The target is an AlpA family phage regulatory protein from Hyphomicrobiales, and the sequence here may be only one domain of it. AlpA proteins are small regulators that bind DNA.

Target sequence: MENAVSEAVPTETVSFCSIAETCEITSLSRPTIWRLVRDGTFPRPVALTDRRNAFVRSEVNAWLRERIESRSAPVDA

The binder is a nanobody, a single antibody domain that reaches its target mainly through three variable loops, CDR1, CDR2 and CDR3. Its residues are numbered sequentially along the chain, not by an antibody scheme.

Starting binder sequence: EVQLQASGGGLVQAGGSLRLSCAASGSVTFFAYSAWYRQSPGKERELVAKSVAGLPSYADSVKGRFTISNDAAKNTVDLQMNSLKPEDTAVYYCNARVYYYLGPSLGRENVWGQGTQVTVSS

Folding the sequences together gives this model.
Amino acid sequence: MENAVSEAVPTETVSFCSIAETCEITSLSRPTIWRLVRDGTFPRPVALTDRRNAFVRSEVNAWLRERIESRSAPVDA
Amino acid sequence: EVQLQASGGGLVQAGGSLRLSCAASGSVTFFAYSAWYRQSPGKERELVAKSVAGLPSYADSVKGRFTISNDAAKNTVDLQMNSLKPEDTAVYYCNARVYYYLGPSLGRENVWGQGTQVTVSS
């Protein structure tokens, strides 16, 4: 019988990043993030209320992964 | 699945301008990478301009004349081409690495558009 470790991983599969958290984890300024959103080169925010937006953490992480991969990857074409 | 549709090519006099547009289909969340390539007959496809997370770069032969841009509202990547020269004559192709919604998860895809002919007459 496998010795099961509890897999109750609360909220890490679906969670939001506030604008401030997004700035911290990306090291970008707020104006830069909004410019990238406007250009379609950063994940779109989700409206939590009519006056509050947030980003989806997994989408921000995907964006970060792309930035990391592009620093050293040789061009295939 | 995401498709790219390129448009805006045509015939123009030297010194003129054209704007190419490349529209993505589907539920794109963001462009991780977008680029324009061109290919003249008998030559290999060459990179003209690219944008990585909104940071543009250009081939030396087009610097100062061409501008790449993205537009989230239109879901497009565009190439503004000014001061066109006969040597800019080519088929232009857009390419992008896009993220898109797959239900609760994200898909990632590197996609090429069909070519659009640009012809610059002297």

The modelled site on the target combines two helical stretches, Arg35 to Asp39 and Ser58 to Ser70, with the loop between Gly40 and Arg44. It offers a greasy patch (Phe42, Pro43, Ala62, Trp63) beside a row of acidic residues (Glu59, Glu66, Glu69), with basic residues such as Arg38 and Arg67 close by. The starting binder places Phe30 against the greasy patch, and its Arg97 and Arg108 form salt bridges with the acidic row. Every structure and every effect on binding described here comes from a prediction model; none has been measured in a laboratory.

The first round makes the substitution T29W in CDR1, and it is predicted to weaken binding. In the parent sequence, Thr29 only grazes the target's Phe42, Pro43, Arg44 and Glu59. With Trp29, the model no longer settles on a placement it can trust, so there are no new contacts to read. A likely reason is size: tryptophan is far bulkier than threonine at a spot where the binder already sits near the target. The parent sequence stays as it was.

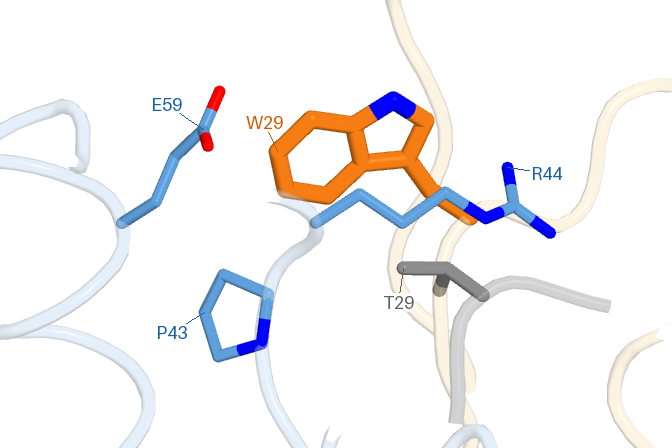
T29W in CDR1, near target residues Pro43, Arg44 and Glu59; the old side chain is gray, the new one orange and the target's residues blue. These views use one predicted model apiece and draw its polar contacts as dashes; the description keeps to bonds found in a majority of the models.

The second round turns to CDR3 with Y99R, tested on the unchanged starting sequence. This substitution is predicted to be harmless, leaving binding about where it was. Tyr99 lies against the target's Ala62 and Glu66 and also hydrogen-bonds to Glu66. Arg99 gives up that arrangement for a salt bridge with Glu66, while Thr29 elsewhere picks up a contact with Pro43. Presumably the attraction between opposite charges makes up for the lost tyrosine contacts. With no gain to show, Y99R is not kept.

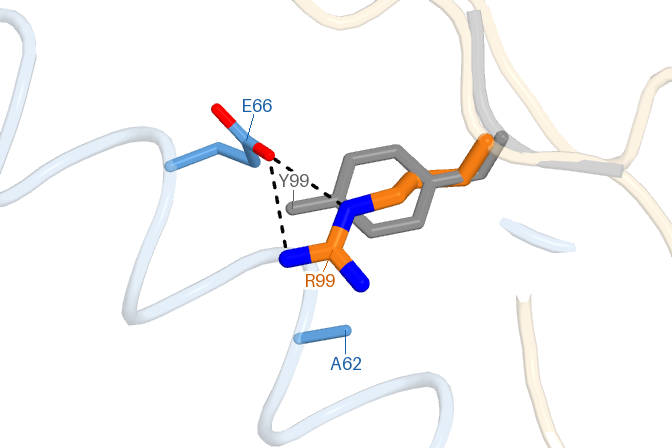
Y99R in CDR3, with target residues Ala62 and Glu66.

The third round makes two substitutions in and beside CDR2 at once, K50Q and L55W. Together they are predicted to strengthen binding, and both enter the parent sequence. Neither Lys50 nor Leu55 has a lasting contact with the target beforehand. Afterwards Gln50 just reaches the target's Pro74 and Val75, while Trp55 lies against Thr32, Leu36 and Arg67. The broad tryptophan side chain makes the more substantial new contacts, which may matter, but the two changes are never tested apart, so the gain belongs to the pair.

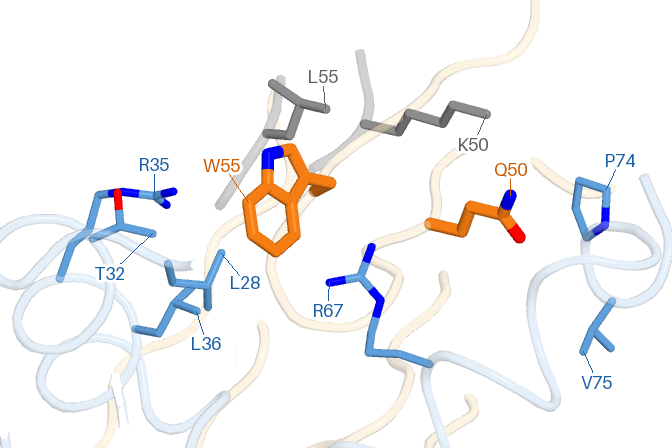
K50Q and L55W in the CDR2 region, with target residues Leu28, Thr32, Arg35, Leu36, Arg67, Pro74 and Val75.

In the fourth round Y99R returns, this time on a parent sequence that carries Gln50 and Trp55. Here the predicted effect is strongly negative. Tyr99 has the same role as before, touching the target's Ala62 and Glu66 and hydrogen-bonding to Glu66, but the model finds no reliable position for the complex with Arg99. The contacts cannot say why a swap that was neutral on the starting sequence costs so much here; they show only that its effect depends on the surrounding sequence. Tyr99 stays.

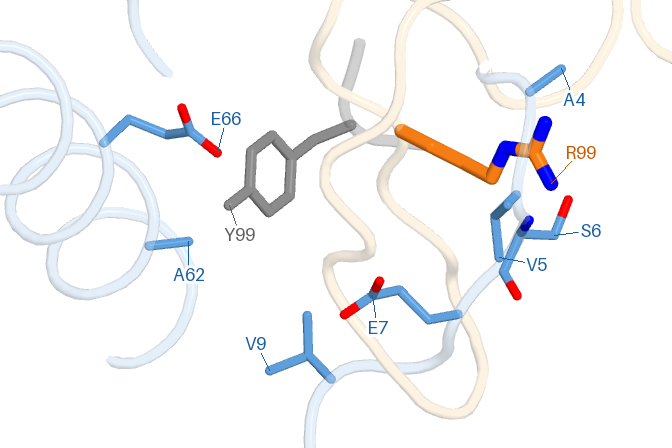
Y99R laid onto the earlier design's pose, with target residues Ala4, Val5, Ser6, Glu7, Val9, Ala62 and Glu66.

The fifth round pairs A53Y in CDR2 with Y99T in CDR3. The combination is predicted to weaken binding severely, and the parent sequence is unchanged. Ala53 starts against the target's Trp63 and Arg67. Tyr53 keeps both, adds Glu66, and its side chain hydrogen-bonds to the backbone of Glu66 and Arg67. Thr99, by contrast, keeps only a faint touch on Ala62 and Glu66. The whole binder also shifts: Phe30 and Arg108 gain contact with Glu66, but Ala32 loses it, and Trp55 lets go of Thr32 and Arg67. Threonine is smaller than tyrosine and has no ring, which may explain the weaker contact at 99, yet the round cannot tell which substitution does the damage.

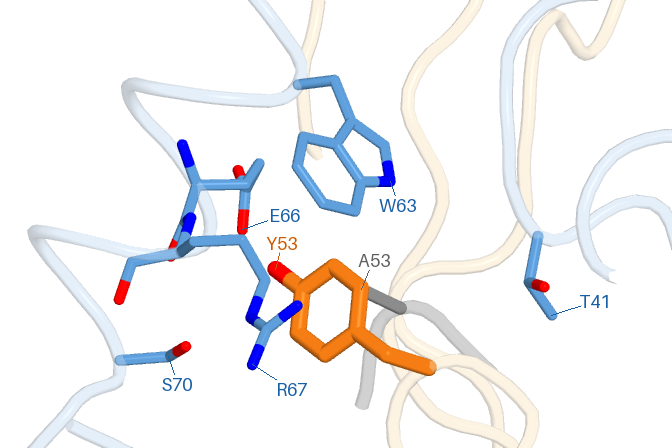
A53Y in CDR2, with target residues Thr41, Trp63, Glu66, Arg67 and Ser70.

The sixth round makes A53L alone. It is predicted to be helpful, by a clear margin, and Leu53 joins the parent sequence. Where Ala53 rests on the target's Trp63 and Arg67, Leu53 rests on both and also on Glu66. A backbone hydrogen bond between the binder's Ala72 and the target's Asp39 disappears, evidently at no great cost. The probable benefit is a larger greasy side chain that covers more of the target, including the face of Trp63.

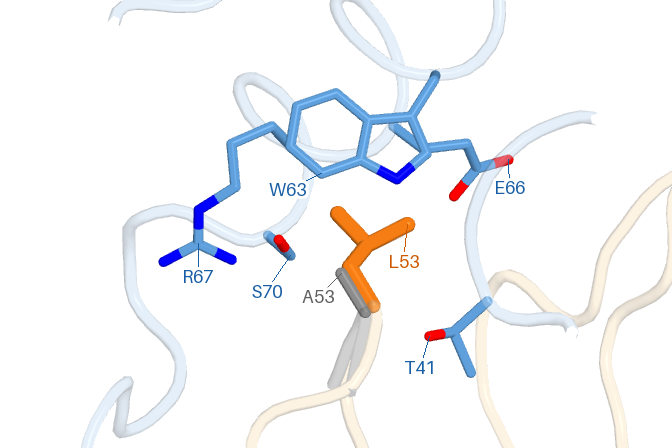
A53L in CDR2, with target residues Thr41, Trp63, Glu66, Arg67 and Ser70.

The seventh round tries Y99R once more, now with Leu53 in place. Binding is again predicted to weaken greatly. As before, Tyr99 touches Ala62 and Glu66 and hydrogen-bonds to Glu66, and with Arg99 the model cannot place the complex with any confidence. Arginine could in principle pair with the acidic Glu66, so charge alone does not account for the loss, and the contacts offer no further explanation. The parent sequence keeps Tyr99.

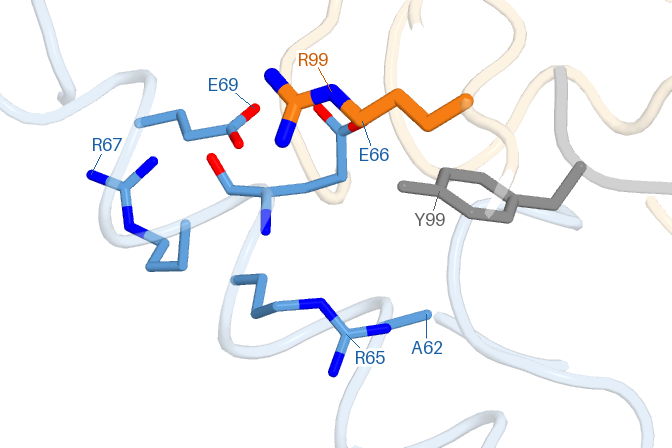
Y99R laid onto the earlier design's pose, with target residues Ala62, Arg65, Glu66, Arg67 and Glu69.

The eighth round makes Y58F, a substitution at the end of CDR2 that removes a single hydroxyl group. It is predicted to be harmless, with binding essentially unchanged. Tyr58 has only a slight touch on Ala77, near the target's tail, and Phe58 has no lasting contact at all. A residue that contributes so little has little to lose. The parent sequence is not altered.

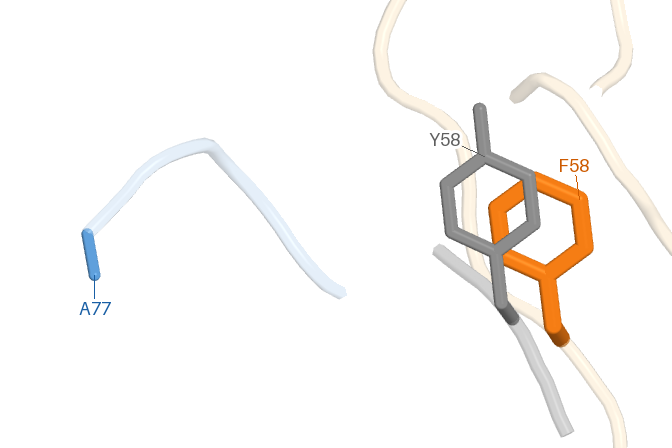
Y58F in CDR2, with target residue Ala77.

The ninth round makes R97F in CDR3, and the predicted effect is negative. Arg97 forms a salt bridge with the target's Glu66. Phe97 still lies against Glu66 but carries no charge, so the salt bridge is gone, and a backbone hydrogen bond between the binder's Asp71 and the target's Asp39 is lost as well. The likeliest reason is that an acidic partner is better served by a positive side chain than by a greasy ring. Arg97 remains.

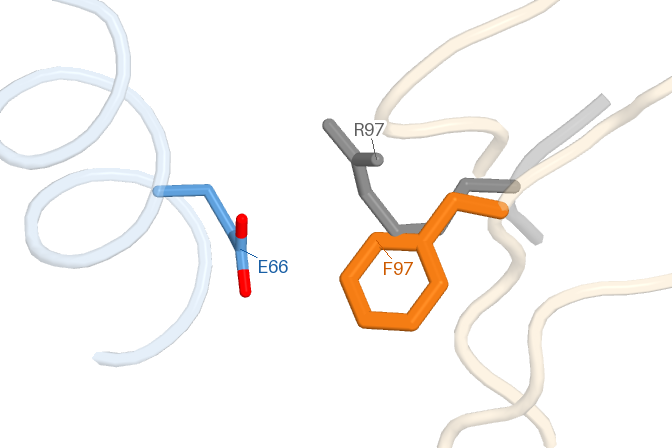
R97F in CDR3, with target residue Glu66.

The tenth round returns to position 53 with L53F, and binding is predicted to weaken greatly. On paper little changes there: Leu53 and Phe53 both touch the target's Trp63, Glu66 and Arg67. The one recorded loss is the backbone hydrogen bond from Asp71 to Asp39. Perhaps the flat, rigid ring fits less well than leucine, but the contacts do not show this directly. The parent sequence keeps Leu53.

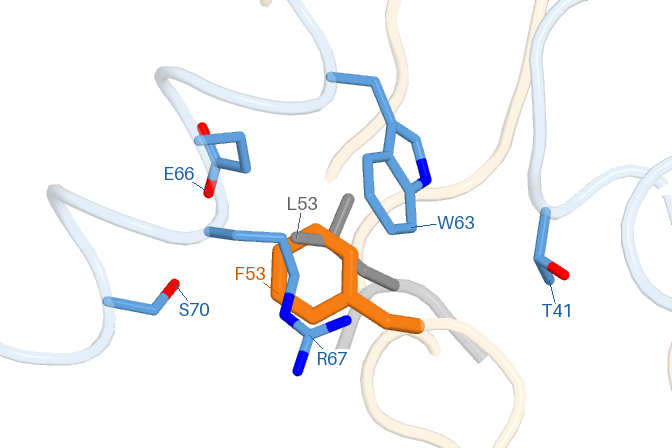
L53F in CDR2, with target residues Thr41, Trp63, Glu66, Arg67 and Ser70.

The eleventh round makes P104S in CDR3. This substitution is predicted to strengthen binding, and Ser104 becomes part of the parent sequence. Neither Pro104 nor Ser104 has a lasting contact with the target, so the interface does not explain the gain. Proline restricts the backbone more than serine does, so a change in how the loop settles is possible, but that remains a guess.

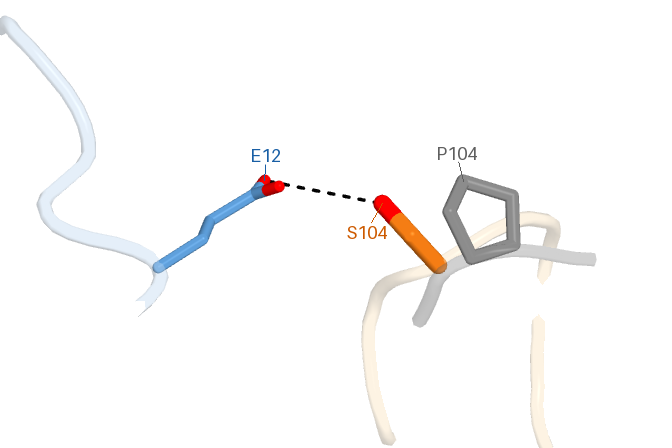
P104S in CDR3, with target residue Glu12.

The twelfth round makes F31K in CDR1, which is predicted to be very harmful. Phe31 meets the target through its backbone, which hydrogen-bonds to the backbone of Gly40. With Lys31 the model gives no dependable placement. Any residue has a backbone, so that bond alone does not explain the result; the exchange of a greasy ring for a charged, flexible chain may be what this spot tolerates poorly. Phe31 stays.

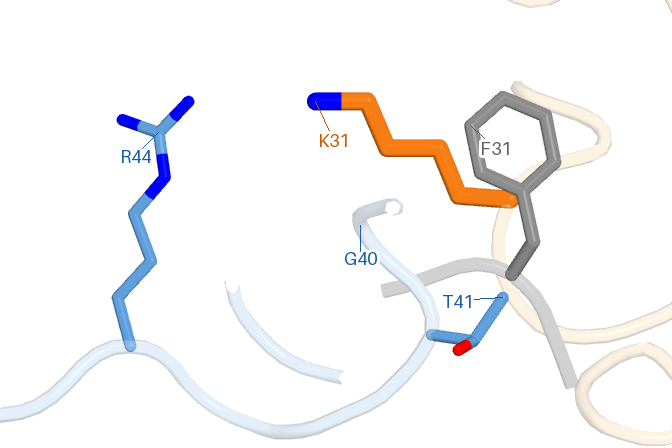
F31K in CDR1, with target residues Gly40, Thr41 and Arg44.

The thirteenth round combines G54Q in CDR2 with Y99W in CDR3. The pair is predicted to weaken binding severely and is not adopted. Gly54 only grazes the target's Arg35, Leu36 and Thr41, whereas Gln54 lies firmly against Leu36. Trp99 keeps everything listed for Tyr99: Ala62, Glu66 and the hydrogen bond to Glu66. Yet the binder shifts. Phe30 gains Glu66, Trp55 gains Arg67 and the backbone of Ala72 hydrogen-bonds to Arg44, while Leu53 loses Trp63, Asn70 loses Asp39 and Asp71 loses its backbone bond to Asp39. Added bulk at either position could cause the shift, and the two are not separated.

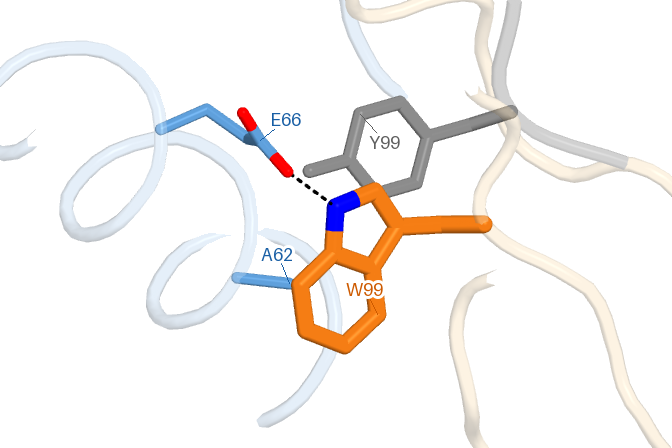
Y99W in CDR3, with target residues Ala62 and Glu66.

The fourteenth round makes F30T in CDR1, and the predicted effect is strongly negative. Phe30 in the parent sequence spreads over the target's Thr41, Phe42, Pro43, Ala62 and Trp63. Thr30 reaches only Thr41 and Phe42. A small, partly polar side chain probably cannot fill the space that the phenylalanine ring covers. Phe30 is retained.

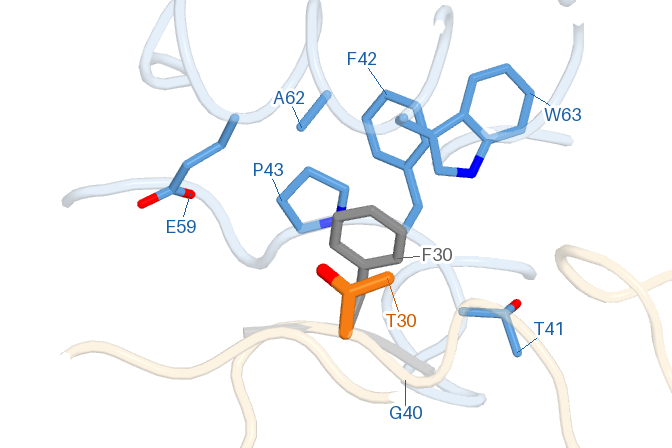
F30T in CDR1, with target residues Gly40, Thr41, Phe42, Pro43, Glu59, Ala62 and Trp63.

The fifteenth round makes L53Y, and it too is predicted to weaken binding by a large amount. Tyr53 keeps the target's Trp63 and Glu66, gains Thr41, and its side chain hydrogen-bonds to the backbone of Trp63, but the contact with Arg67 goes. The binder shifts, so Val52 meets Ser70 while Thr29 loses Pro43 and Glu59 and Phe30 loses Thr41. It seems that the larger, more polar side chain wins its own contacts at the expense of CDR1. Leu53 stays in the parent sequence.

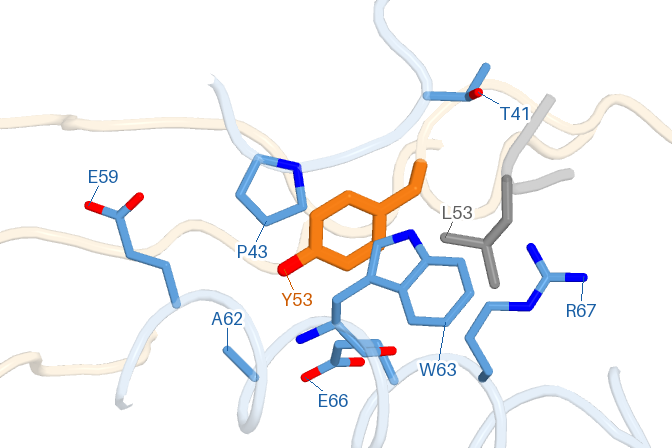
L53Y in CDR2, with target residues Thr41, Pro43, Glu59, Ala62, Trp63, Glu66 and Arg67.

The sixteenth round makes L106F in CDR3, predicted to be harmless: binding hardly moves. Leu106 lies against the target's Glu59, and Phe106 does the same while also reaching Ala62. Both side chains are greasy, which may be why one can stand in for the other. The parent sequence keeps Leu106.

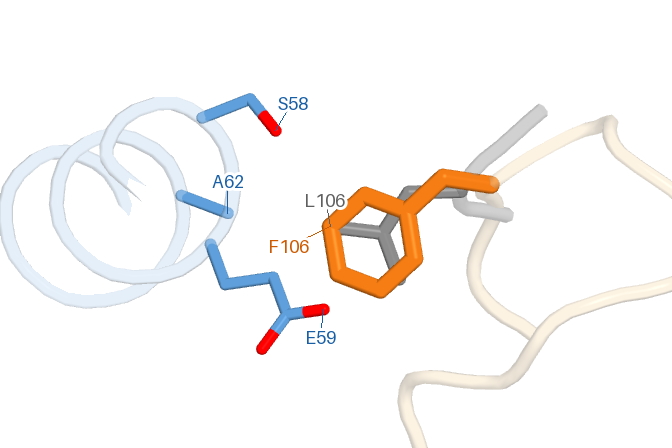
L106F in CDR3, with target residues Ser58, Glu59 and Ala62.

The seventeenth round makes F30V, and once more binding is predicted to weaken greatly. Val30 holds on to the target's Thr41, Phe42 and Pro43 but loses Ala62 and Trp63. Thr29 also loses Pro43 and Glu59, and the backbone bond from Asp71 to Asp39 disappears. Valine is greasy but small, so size, and not only greasiness, appears to matter here. Phe30 stays.

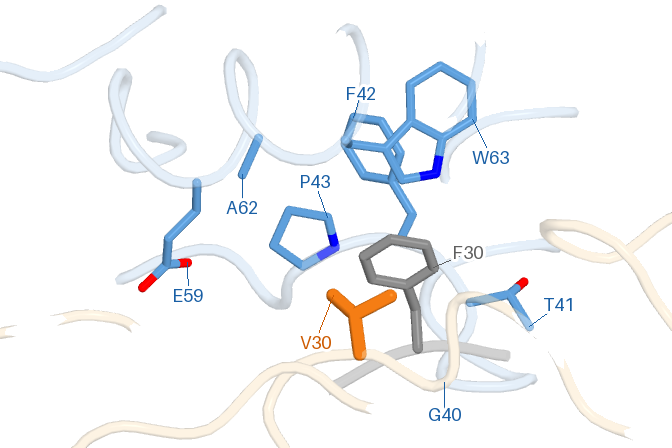
F30V in CDR1, with target residues Gly40, Thr41, Phe42, Pro43, Glu59, Ala62 and Trp63.

The best design overall is therefore the one reached in the eleventh round. It differs from the start by K50Q, A53L, L55W and P104S, and it is predicted to bind far better than the starting binder.

Final binder sequence: EVQLQASGGGLVQAGGSLRLSCAASGSVTFFAYSAWYRQSPGKERELVAQSVLGWPSYADSVKGRFTISNDAAKNTVDLQMNSLKPEDTAVYYCNARVYYYLGSSLGRENVWGQGTQVTVSS

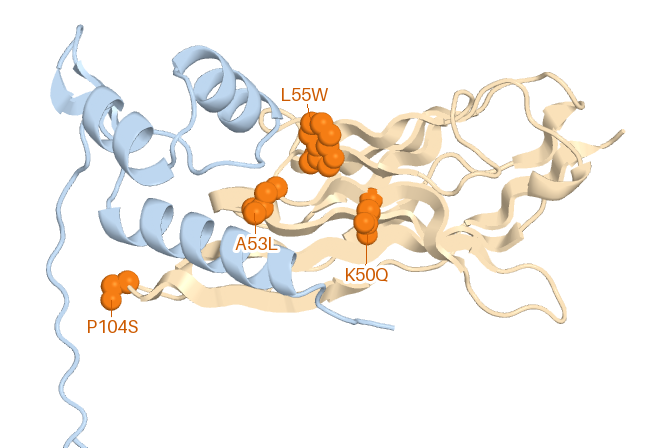
The whole final complex, with the target in pale blue, the binder in pale orange and the side chains that differ from the start as orange spheres.

What this target wants, as far as the predictions go, is a greasy core flanked by matched charges. At position 30 they favor a large aromatic side chain: phenylalanine covers the target's Phe42, Pro43, Ala62 and Trp63, and both threonine and valine fall far short. At position 53 they favor leucine, which improves on alanine, while phenylalanine and tyrosine in its place are strongly disfavored. Extra contacts or hydrogen bonds do not guarantee a better binder.

Facing the acidic row, the predictions favor arginine at 97, opposite Glu66. Arg108 forms salt bridges with Glu66 and Glu69 and looks worth keeping, though it is never varied. Tyrosine is the safest choice at 99: arginine is neutral on the starting sequence but very harmful on two later ones, and threonine and tryptophan appear only in poor pairs, so their own effects are unknown.

Other positions call for caution or allow freedom. The predictions disfavor tryptophan at 29 and lysine at 31. Position 106 accepts leucine or phenylalanine, and position 58 accepts tyrosine or phenylalanine. Gln50 and Trp55 are favored as a pair, although Trp55 is not among the lasting contacts of the final model, and Ser104 is favored for reasons the interface does not reveal. The predictions thus favor protecting Phe30, Leu53, Arg97 and Tyr99, and testing any further substitution on the current parent sequence, since Y99R shows that an effect can change with its surroundings.